Target, a winged helix-turn-helix transcriptional regulator from Streptomyces: MTRRRLDPNVCGVTAAVAVIDGKWKTALLWLLESGPHRPAELLRRLPGLSEKVLSEALREMAEDGLVHREVYDVLPPKTVYSLTAFGRELAEALAPLSDWGHRRLEKLAESGLPVAAS

Starting minibinder, 91 residues: SREEEMARVAKKIRNSSIFLKFAKKDVKFYGRRIKRISKRLREDKNLSEEERKRLEKDLRGSKENYKFYKELFKALAEALEAAKAELAALQ

Backbone model:
């Protein structure tokens, strides 16, 4: 999927939401907070994540300034991803939003409305 | 410096604790959802075939999410313990 261009006239909330679309990016932010990871480690720790989806998500997150890609000069080349300071700020900002989201999920489940729209 | 490194590790501990809490909430939510959907599929004799197929899809999705957040919780818990050990070594 082609990455969406951000309209410069959007508000800050819209700009923030634009960088976390899809279910994998939040999990990647949280896991990378614990330290640098190789792609193989991320795949092993996130069941259901394909290499194609991971590569695309990491590329997009790097383009958004959220992760840093480091390539080590060894054979075969070793690639490691880590959070930038900006990415860590976003991961922290998502905590209160996640709390609100969990309360919303509970309300939807209790009212009988659809919960999992994935 | 050692002081800068200790501050960095302390921040990892705080953040990992928060993320661990939310992963646990997701595990509990989808665990309860699995039980609820399974019970309805077993006990509701008035489900149309269309409703049954939708519930079965929701059940599969809930099971996938349950497994996903269980693994994320485990990974974050291991990271938290590693960060605590790192901080202790710096003191």
């Amino acid at each position: 999927m082609t990455r969406r261009r951000l309209d410069p006239n959007v508000c800050g909330v819209t700009a923030a939401v634009a960088v976390i679309d899809g279910k994998w990016k939040t999990a990647l932010l949280w896991l990378l907070e614990s330290g640098p990871h190789r792609p193989a480690e991320l795949l092993r720790r996130l069941p259901g994540l394909s290499e194609k989806v991971l590569s695309e998500a990491l590329r997009e997150m790097a383009e958004d300034g959220l992760v840093h890609r480091e390539v080590y000069d060894v054979l075969p080349p070793k690639t490691v991803y880590s959070l930038t300071a900006f990415g860590r700020e976003l991961a922290e900002a998502l905590a209160p939003l996640s709390d609100w989201g969990h309360r919303r999920l509970e309300k939807l489940a209790e009212s009988g409305l659809p919960v999992a729209a994935s | 410096s050692r002081e800068e490194e200790m501050a960095r590790v302390a921040k990892k501990i705080r953040n990992s604790s928060i993320f661990l809490k939310f992963a646990k909430k997701d595990v509990k939510f989808y665990g309860r959802r699995i039980k609820r959907i399974s019970k309805r599929l077993r006990e509701d004799k008035n489900l149309s075939e269309e409703e049954r197929k939708r519930l079965e899809k929701d059940l599969r999705g809930s099971k996938e999410n349950y497994k996903f957040y269980k693994e994320l919780f485990k990974a974050l818990a291991e990271a938290l313990e590693a960060a605590k050990a790192e901080l202790a070594a710096l003191q």

The site spans two helical stretches of the target, one bearing Trp30 and Glu33 and the other Glu92, Asp99 and His102, together with loops around Pro47 and Val115. The binder's first helix supplies most of the contacts, while its second lies against target Trp24, Ala27 and the Pro47 loop. All structures and binding changes described here are computed predictions, not measurements. Each round mutates the parent sequence, meaning the best binder design so far, and only improvements are carried forward.

Under the first mutation, Lys25 to Thr, the interface is predicted to weaken. On the first helix, Lys25 forms a salt bridge with target Asp99 and rests against His102. Threonine is short and uncharged, so probably cannot replace it, and the variant has no reliable placement on the target.

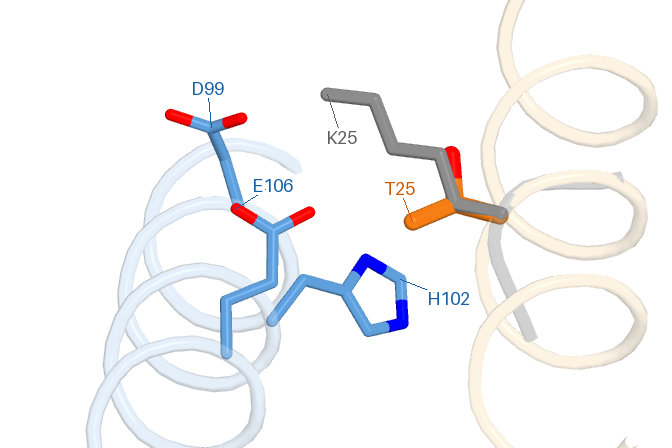
Lys25 to Thr, with the old side chain in gray, the new one in orange, and target Asp99, His102 and Glu106 in blue. Dashes in these pictures mark polar contacts in a single prediction; a bond that most other predictions lack is treated as absent in the text.

Asp26 to Leu is expected to give a looser binder than the parent sequence. This first-helix aspartate hydrogen bonds to target His102, which a leucine side chain cannot do. The variant's bound position is too uncertain to establish the cause.

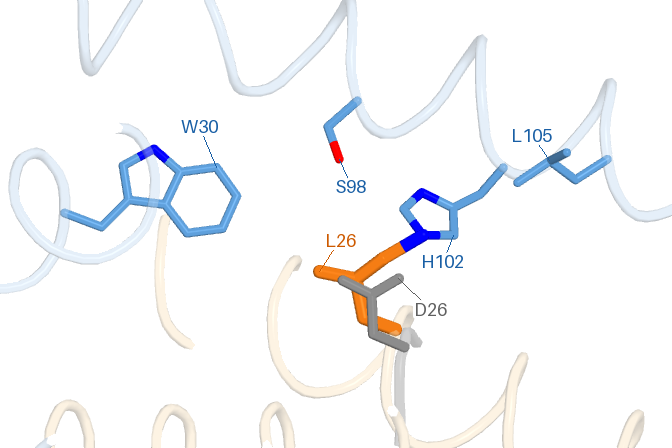
Asp26 to Leu, with target Trp30, Ser98, His102 and Leu105.

The predicted consequence of Leu72 to Pro is weakened binding. Leu72 sits against target Ala27, and no dependable complex emerges with proline. Lacking a backbone amide hydrogen, proline may disrupt the second helix.

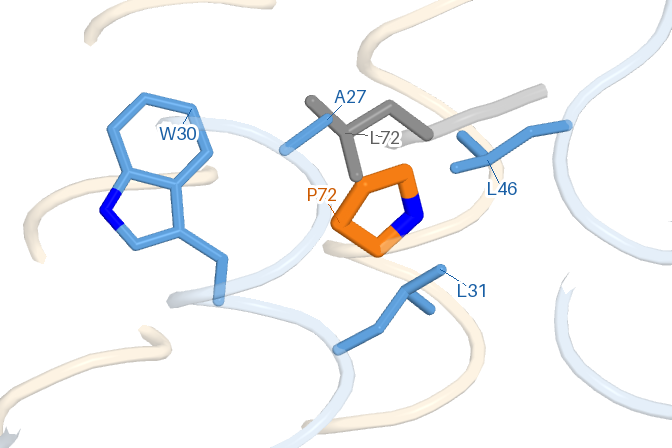
Leu72 to Pro, with target Ala27, Trp30, Leu31 and Leu46.

Phe19 to Glu counts as a loss for modelled binding. The first-helix ring lies against target Trp30, Glu33 and Ala91, whereas the variant cannot be placed with confidence. Glutamate plausibly sacrifices nonpolar packing while bringing a like charge toward target Glu33.

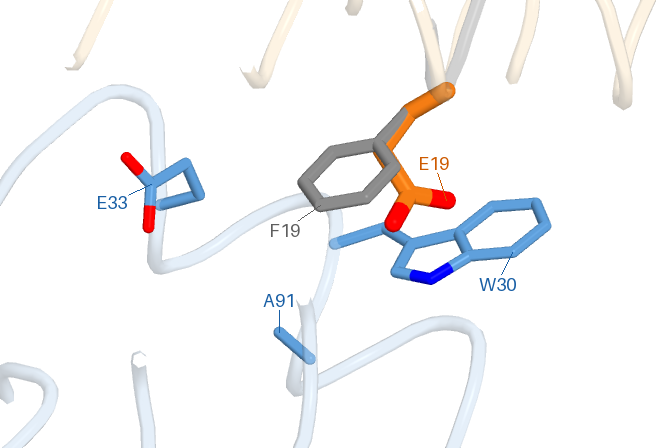
Phe19 to Glu, overlaid on the parent's pose, with target Trp30, Glu33 and Ala91.

With Phe22 to Gln, the computed interface becomes stronger. On the first helix, Phe22 contacts target Trp30, Ala95, Ser98, Asp99 and His102. Glutamine stays against Trp30 and adds hydrogen bonds to the last three, suggesting that an amide suits this partly polar patch. Gln22 joins the parent sequence.

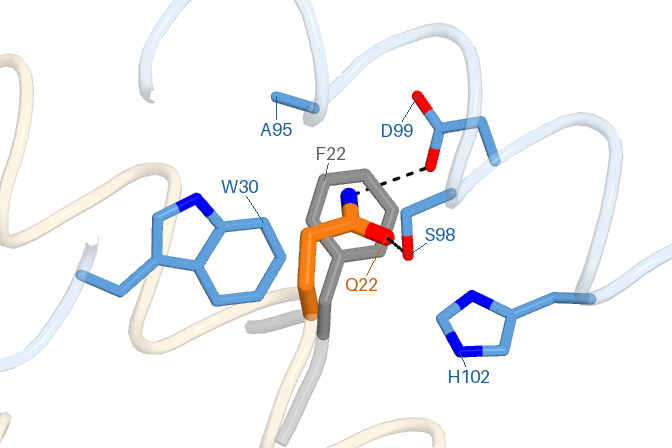
Phe22 to Gln, with target Trp30, Ala95, Ser98, Asp99 and His102.

Asp26 to Gly is predicted to make a tighter binder, and is kept. Glycine gives up the hydrogen bond to target His102 and only grazes it. Binder Gln22 now bonds to that histidine through its backbone, losing side-chain bonds to it and to target Asp99, and binder Phe19 reaches target Ala95. The benefit may come from this resettling of the neighbors.

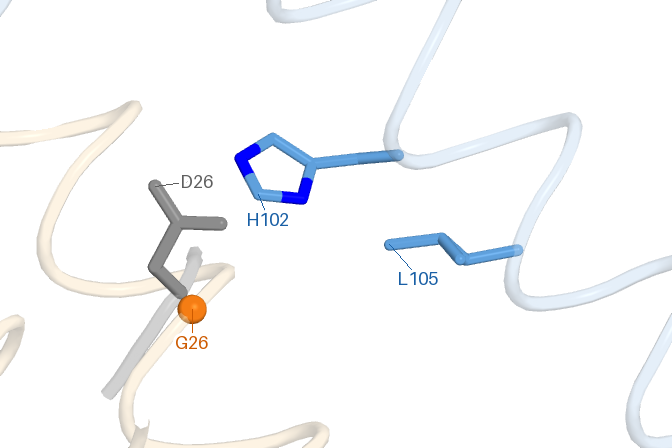
Asp26 to Gly, with target His102 and Leu105.

The expected result of Gln22 to His is weakened binding. Histidine touches target Trp30 and Ala95 but makes none of glutamine's hydrogen bonds to Ser98, Asp99 and His102. The binder shifts, and its Lys11 loses a salt bridge to target Glu92. A rigid ring seems unable to match the flexible amide.

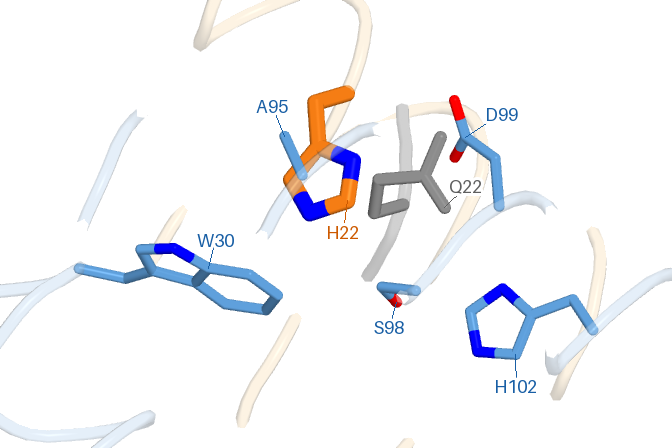
Gln22 to His, with target Trp30, Ala95, Ser98, Asp99 and His102.

Asn15 to His together with Ala79 to Ser is a setback for predicted binding. On the first helix, Asn15 hydrogen bonds to target Glu33 and Glu92, and histidine keeps only the Glu92 bond. On the second, Ser79 bonds to the backbone of target Ser34, which alanine only brushes. The binder shifts and its Lys11 salt bridge breaks, but the effects of the two mutations cannot be separated.

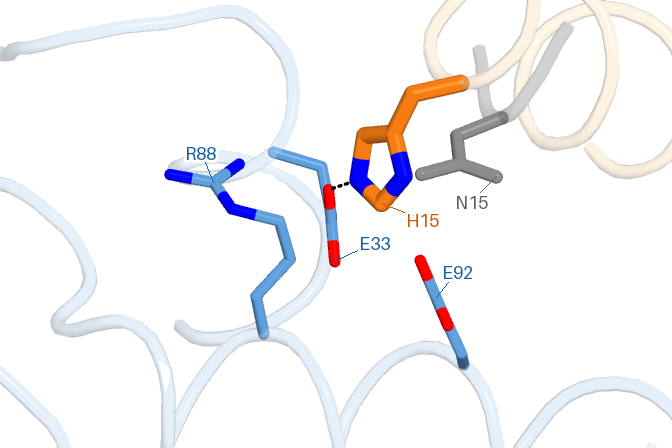
Asn15 to His, with target Glu33, Arg88 and Glu92.

Under Asn65 to Ser, the modelled interface becomes weaker. This second-helix asparagine hydrogen bonds to target Lys23, while serine, perhaps too short, holds no consistent contact. The binder moves, losing the links from its Lys11 and Asn15 to target Glu92 and Glu33, respectively.

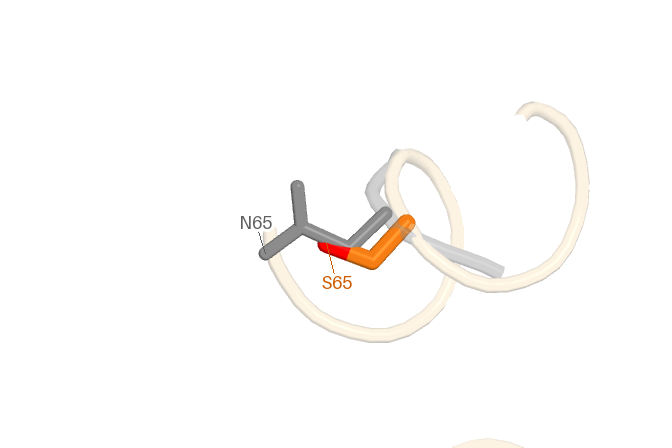
Asn65 to Ser, with the parent overlaid on the new pose and no target residue near enough to draw.

Asn15 to Gly is expected to make a far looser binder. Both hydrogen bonds to target Glu33 and Glu92 disappear, leaving a glancing contact with Glu33, and binder Lys11 again loses its salt bridge. Asparagine appears to tie the two sides of the site together, and glycine may also destabilize the helix.

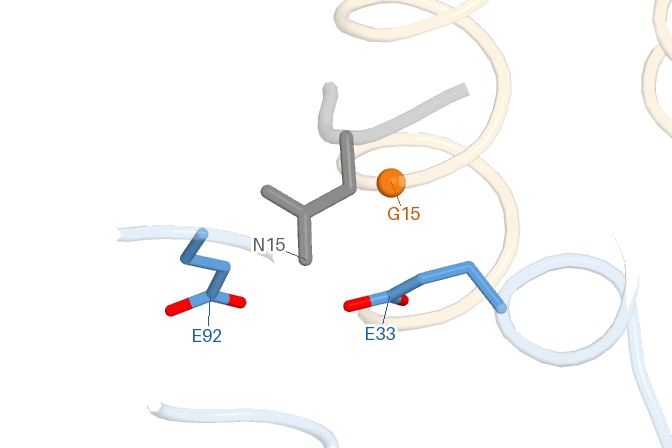
Asn15 to Gly, with target Glu33 and Glu92.

The computed consequence of Arg33 to His is strengthened binding. This first-helix position trades a hydrogen bond to the backbone of target Val115 for packing against that residue. Binder Tyr30 gains contact with target Leu105 and Val115, and binder Lys12 bonds to the backbone of target Ser34. The compact ring may fit the loop more snugly, and His33 is carried forward.

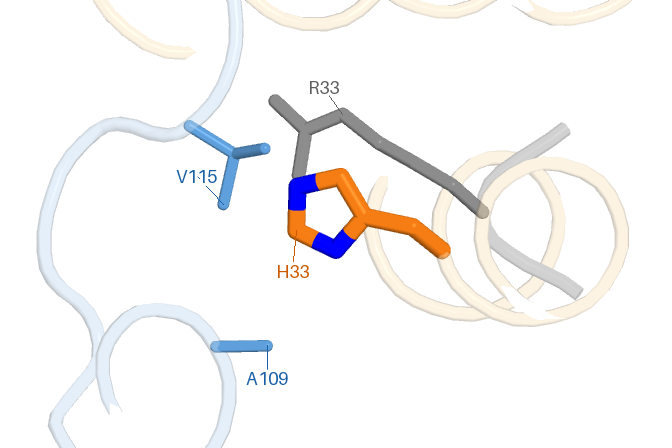
Arg33 to His, with target Ala109 and Val115.

Leu72 to Phe is a heavy loss for predicted binding. The ring meets target Trp30 in place of Ala27. Binder Glu78 gains a salt bridge to target Arg45, but binder Phe19, Tyr69 and Glu71 lose contacts with target Ala95, His102 and Gly48, respectively. The extra bulk probably disturbs the seating of both helices.

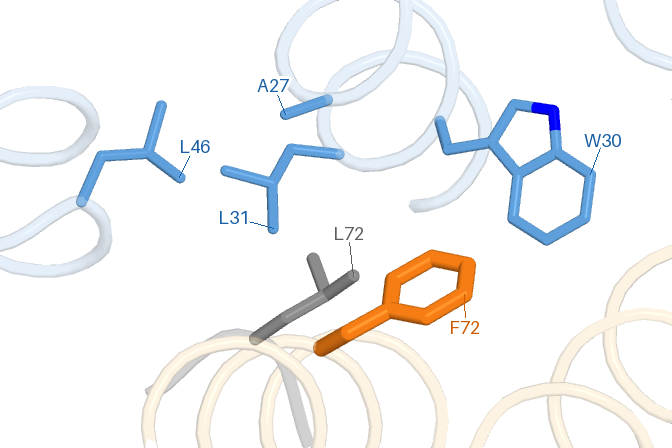
Leu72 to Phe, with target Ala27, Trp30, Leu31 and Leu46.

Under Asn65 to Ile, the interface is predicted to become much weaker. In this parent sequence Asn65 only skims target Lys23 and Ala116, and isoleucine skims Ala116 alone, so local contacts do not explain the size of the effect. Farther away, binder Lys12 and Asn15 lose hydrogen bonds to target Ser34 and Glu33.

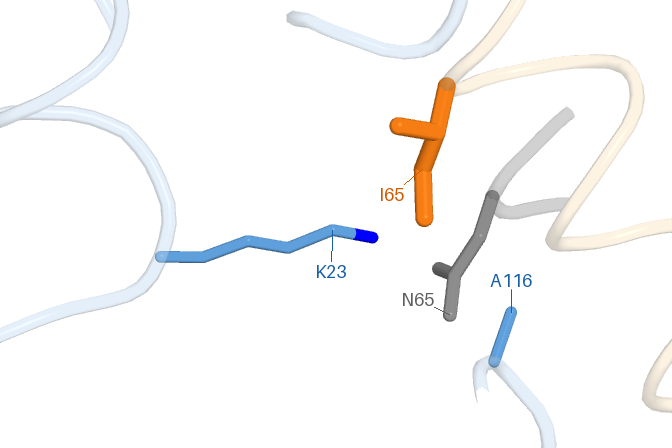
Asn65 to Ile, with target Lys23 and Ala116.

Lys25 to Asn is expected to loosen binding relative to the parent sequence. Contact with target His102 survives, but the salt bridge to Asp99 does not. As with threonine, the result points to a need for lysine's reach and charge.

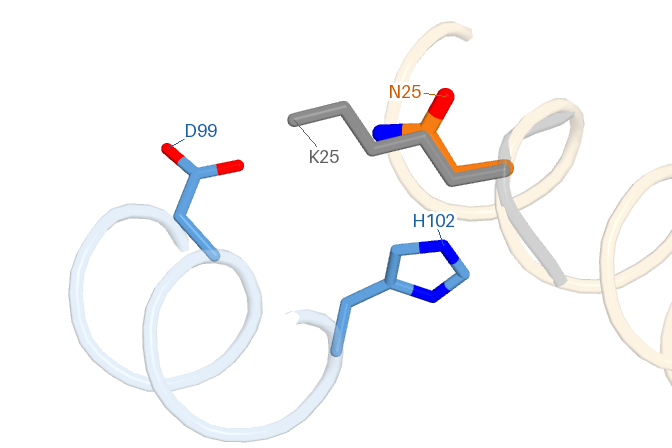
Lys25 to Asn, with target Asp99 and His102.

The modelled effect of Ser16 to Leu with Glu71 to Ile is strengthened binding. On the first helix, Leu16 lies against target Glu33 and Ser34, where serine has no lasting contact. On the second, Ile71 keeps glutamate's contact with target Pro47 and exchanges a bond to the Gly48 backbone for packing against Leu46. Added nonpolar surface may help at either position, and both mutations are kept.

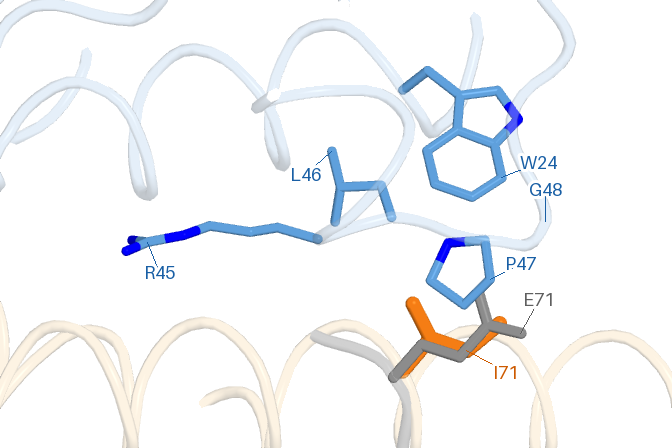
Glu71 to Ile, with target Trp24, Arg45, Leu46, Pro47 and Gly48.

Asp58 to Glu is about neutral for predicted binding. The second-helix aspartate bonds to the backbone of target Val115 and Ala116. Glutamate keeps the Val115 bond and leans on target Pro114, apparently an even trade, so Asp58 stays.

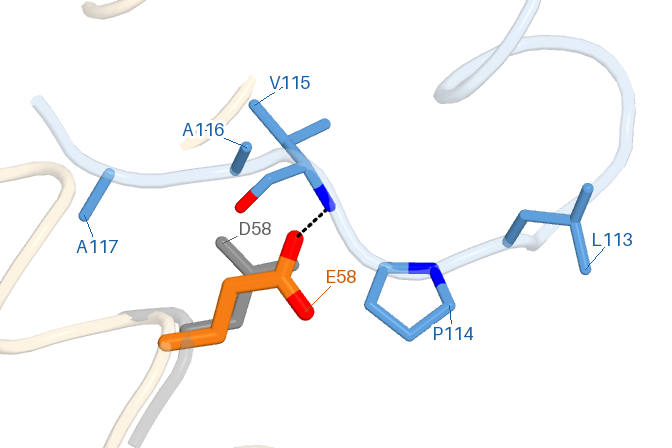
Asp58 to Glu, with target Leu113, Pro114, Val115, Ala116 and Ala117.

With Gly26 to His, the computed interface is neither clearly stronger nor weaker. Like glycine, histidine scarcely meets target His102, and it adds only faint contact with Ser98 and Leu105. Gly26 remains, although small size alone evidently does not explain this position's preferences.

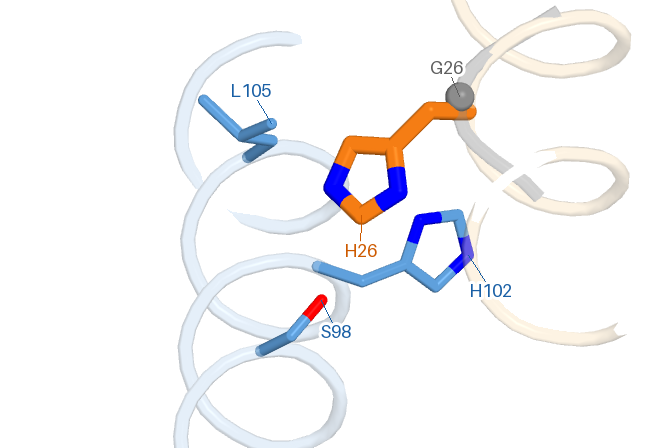
Gly26 to His, with target Ser98, His102 and Leu105.

Leu16 to Lys is predicted to give a looser binder. Where leucine rests against target Glu33 and Ser34, lysine forms a salt bridge to Glu33 and hydrogen bonds to Ser34 and the Trp30 backbone. These may not repay the cost of desolvating and ordering a flexible, charged side chain.

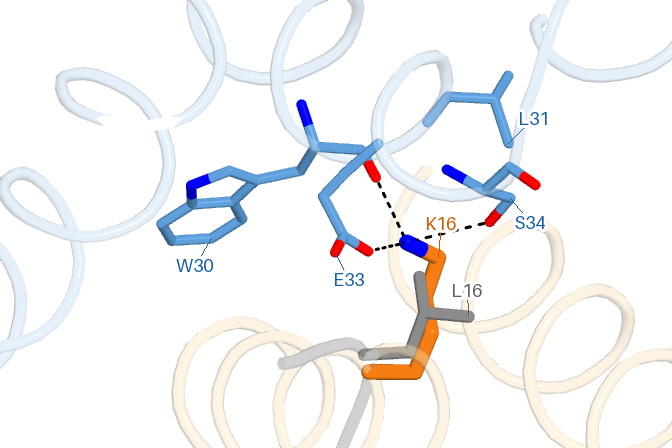
Leu16 to Lys, with target Trp30, Leu31, Glu33 and Ser34.

The expected consequence of Lys11 to Glu is greatly weakened binding. The first-helix lysine pairs with target Glu92, and the variant finds no well-defined bound position. Reversing the charge probably turns attraction into repulsion.

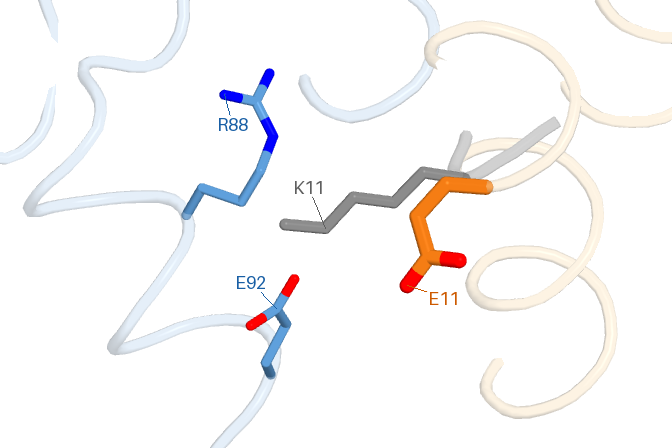
Lys11 to Glu, overlaid on the parent's pose, with target Arg88 and Glu92.

The best design carries Leu16, Gln22, Gly26, His33 and Ile71. It has a confidently modelled interface and is predicted to bind far better than the starting design.

Its sequence: SREEEMARVAKKIRNLSIFLKQAKKGVKFYGRHIKRISKRLREDKNLSEEERKRLEKDLRGSKENYKFYKILFKALAEALEAAKAELAALQ

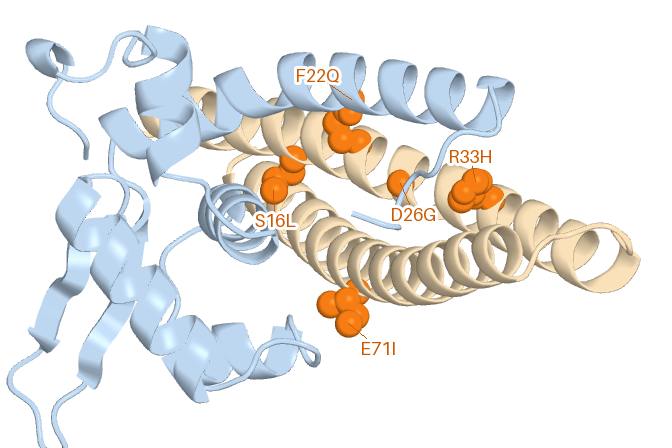
The final complex, with the target in pale blue, the binder in pale orange, and side chains that differ from the start as orange spheres.

Against this target, the predictions favor a first helix that complements the acidic residues: binder Lys11 and Lys25 opposite target Glu92 and Asp99, and binder Asn15 bridging target Glu33 and Glu92. Beside target Trp30, they favor an aromatic ring at binder position 19 and an amide at 22 that can reach target Ser98 and Asp99. Histidine is preferred to arginine at binder position 33, facing target Val115, while position 26 accepts glycine or histidine. On the second helix, they favor Leu72 against target Ala27, asparagine at 65 and either acidic residue at 58. Nonpolar Leu16 and Ile71 are supported as a pair. The predictions argue against removing or reversing the positive charges at binder positions 11 and 25, placing glycine at 15, lysine at 16, glutamate at 19 or a ring at 22, and putting proline or a bulky aromatic at 72.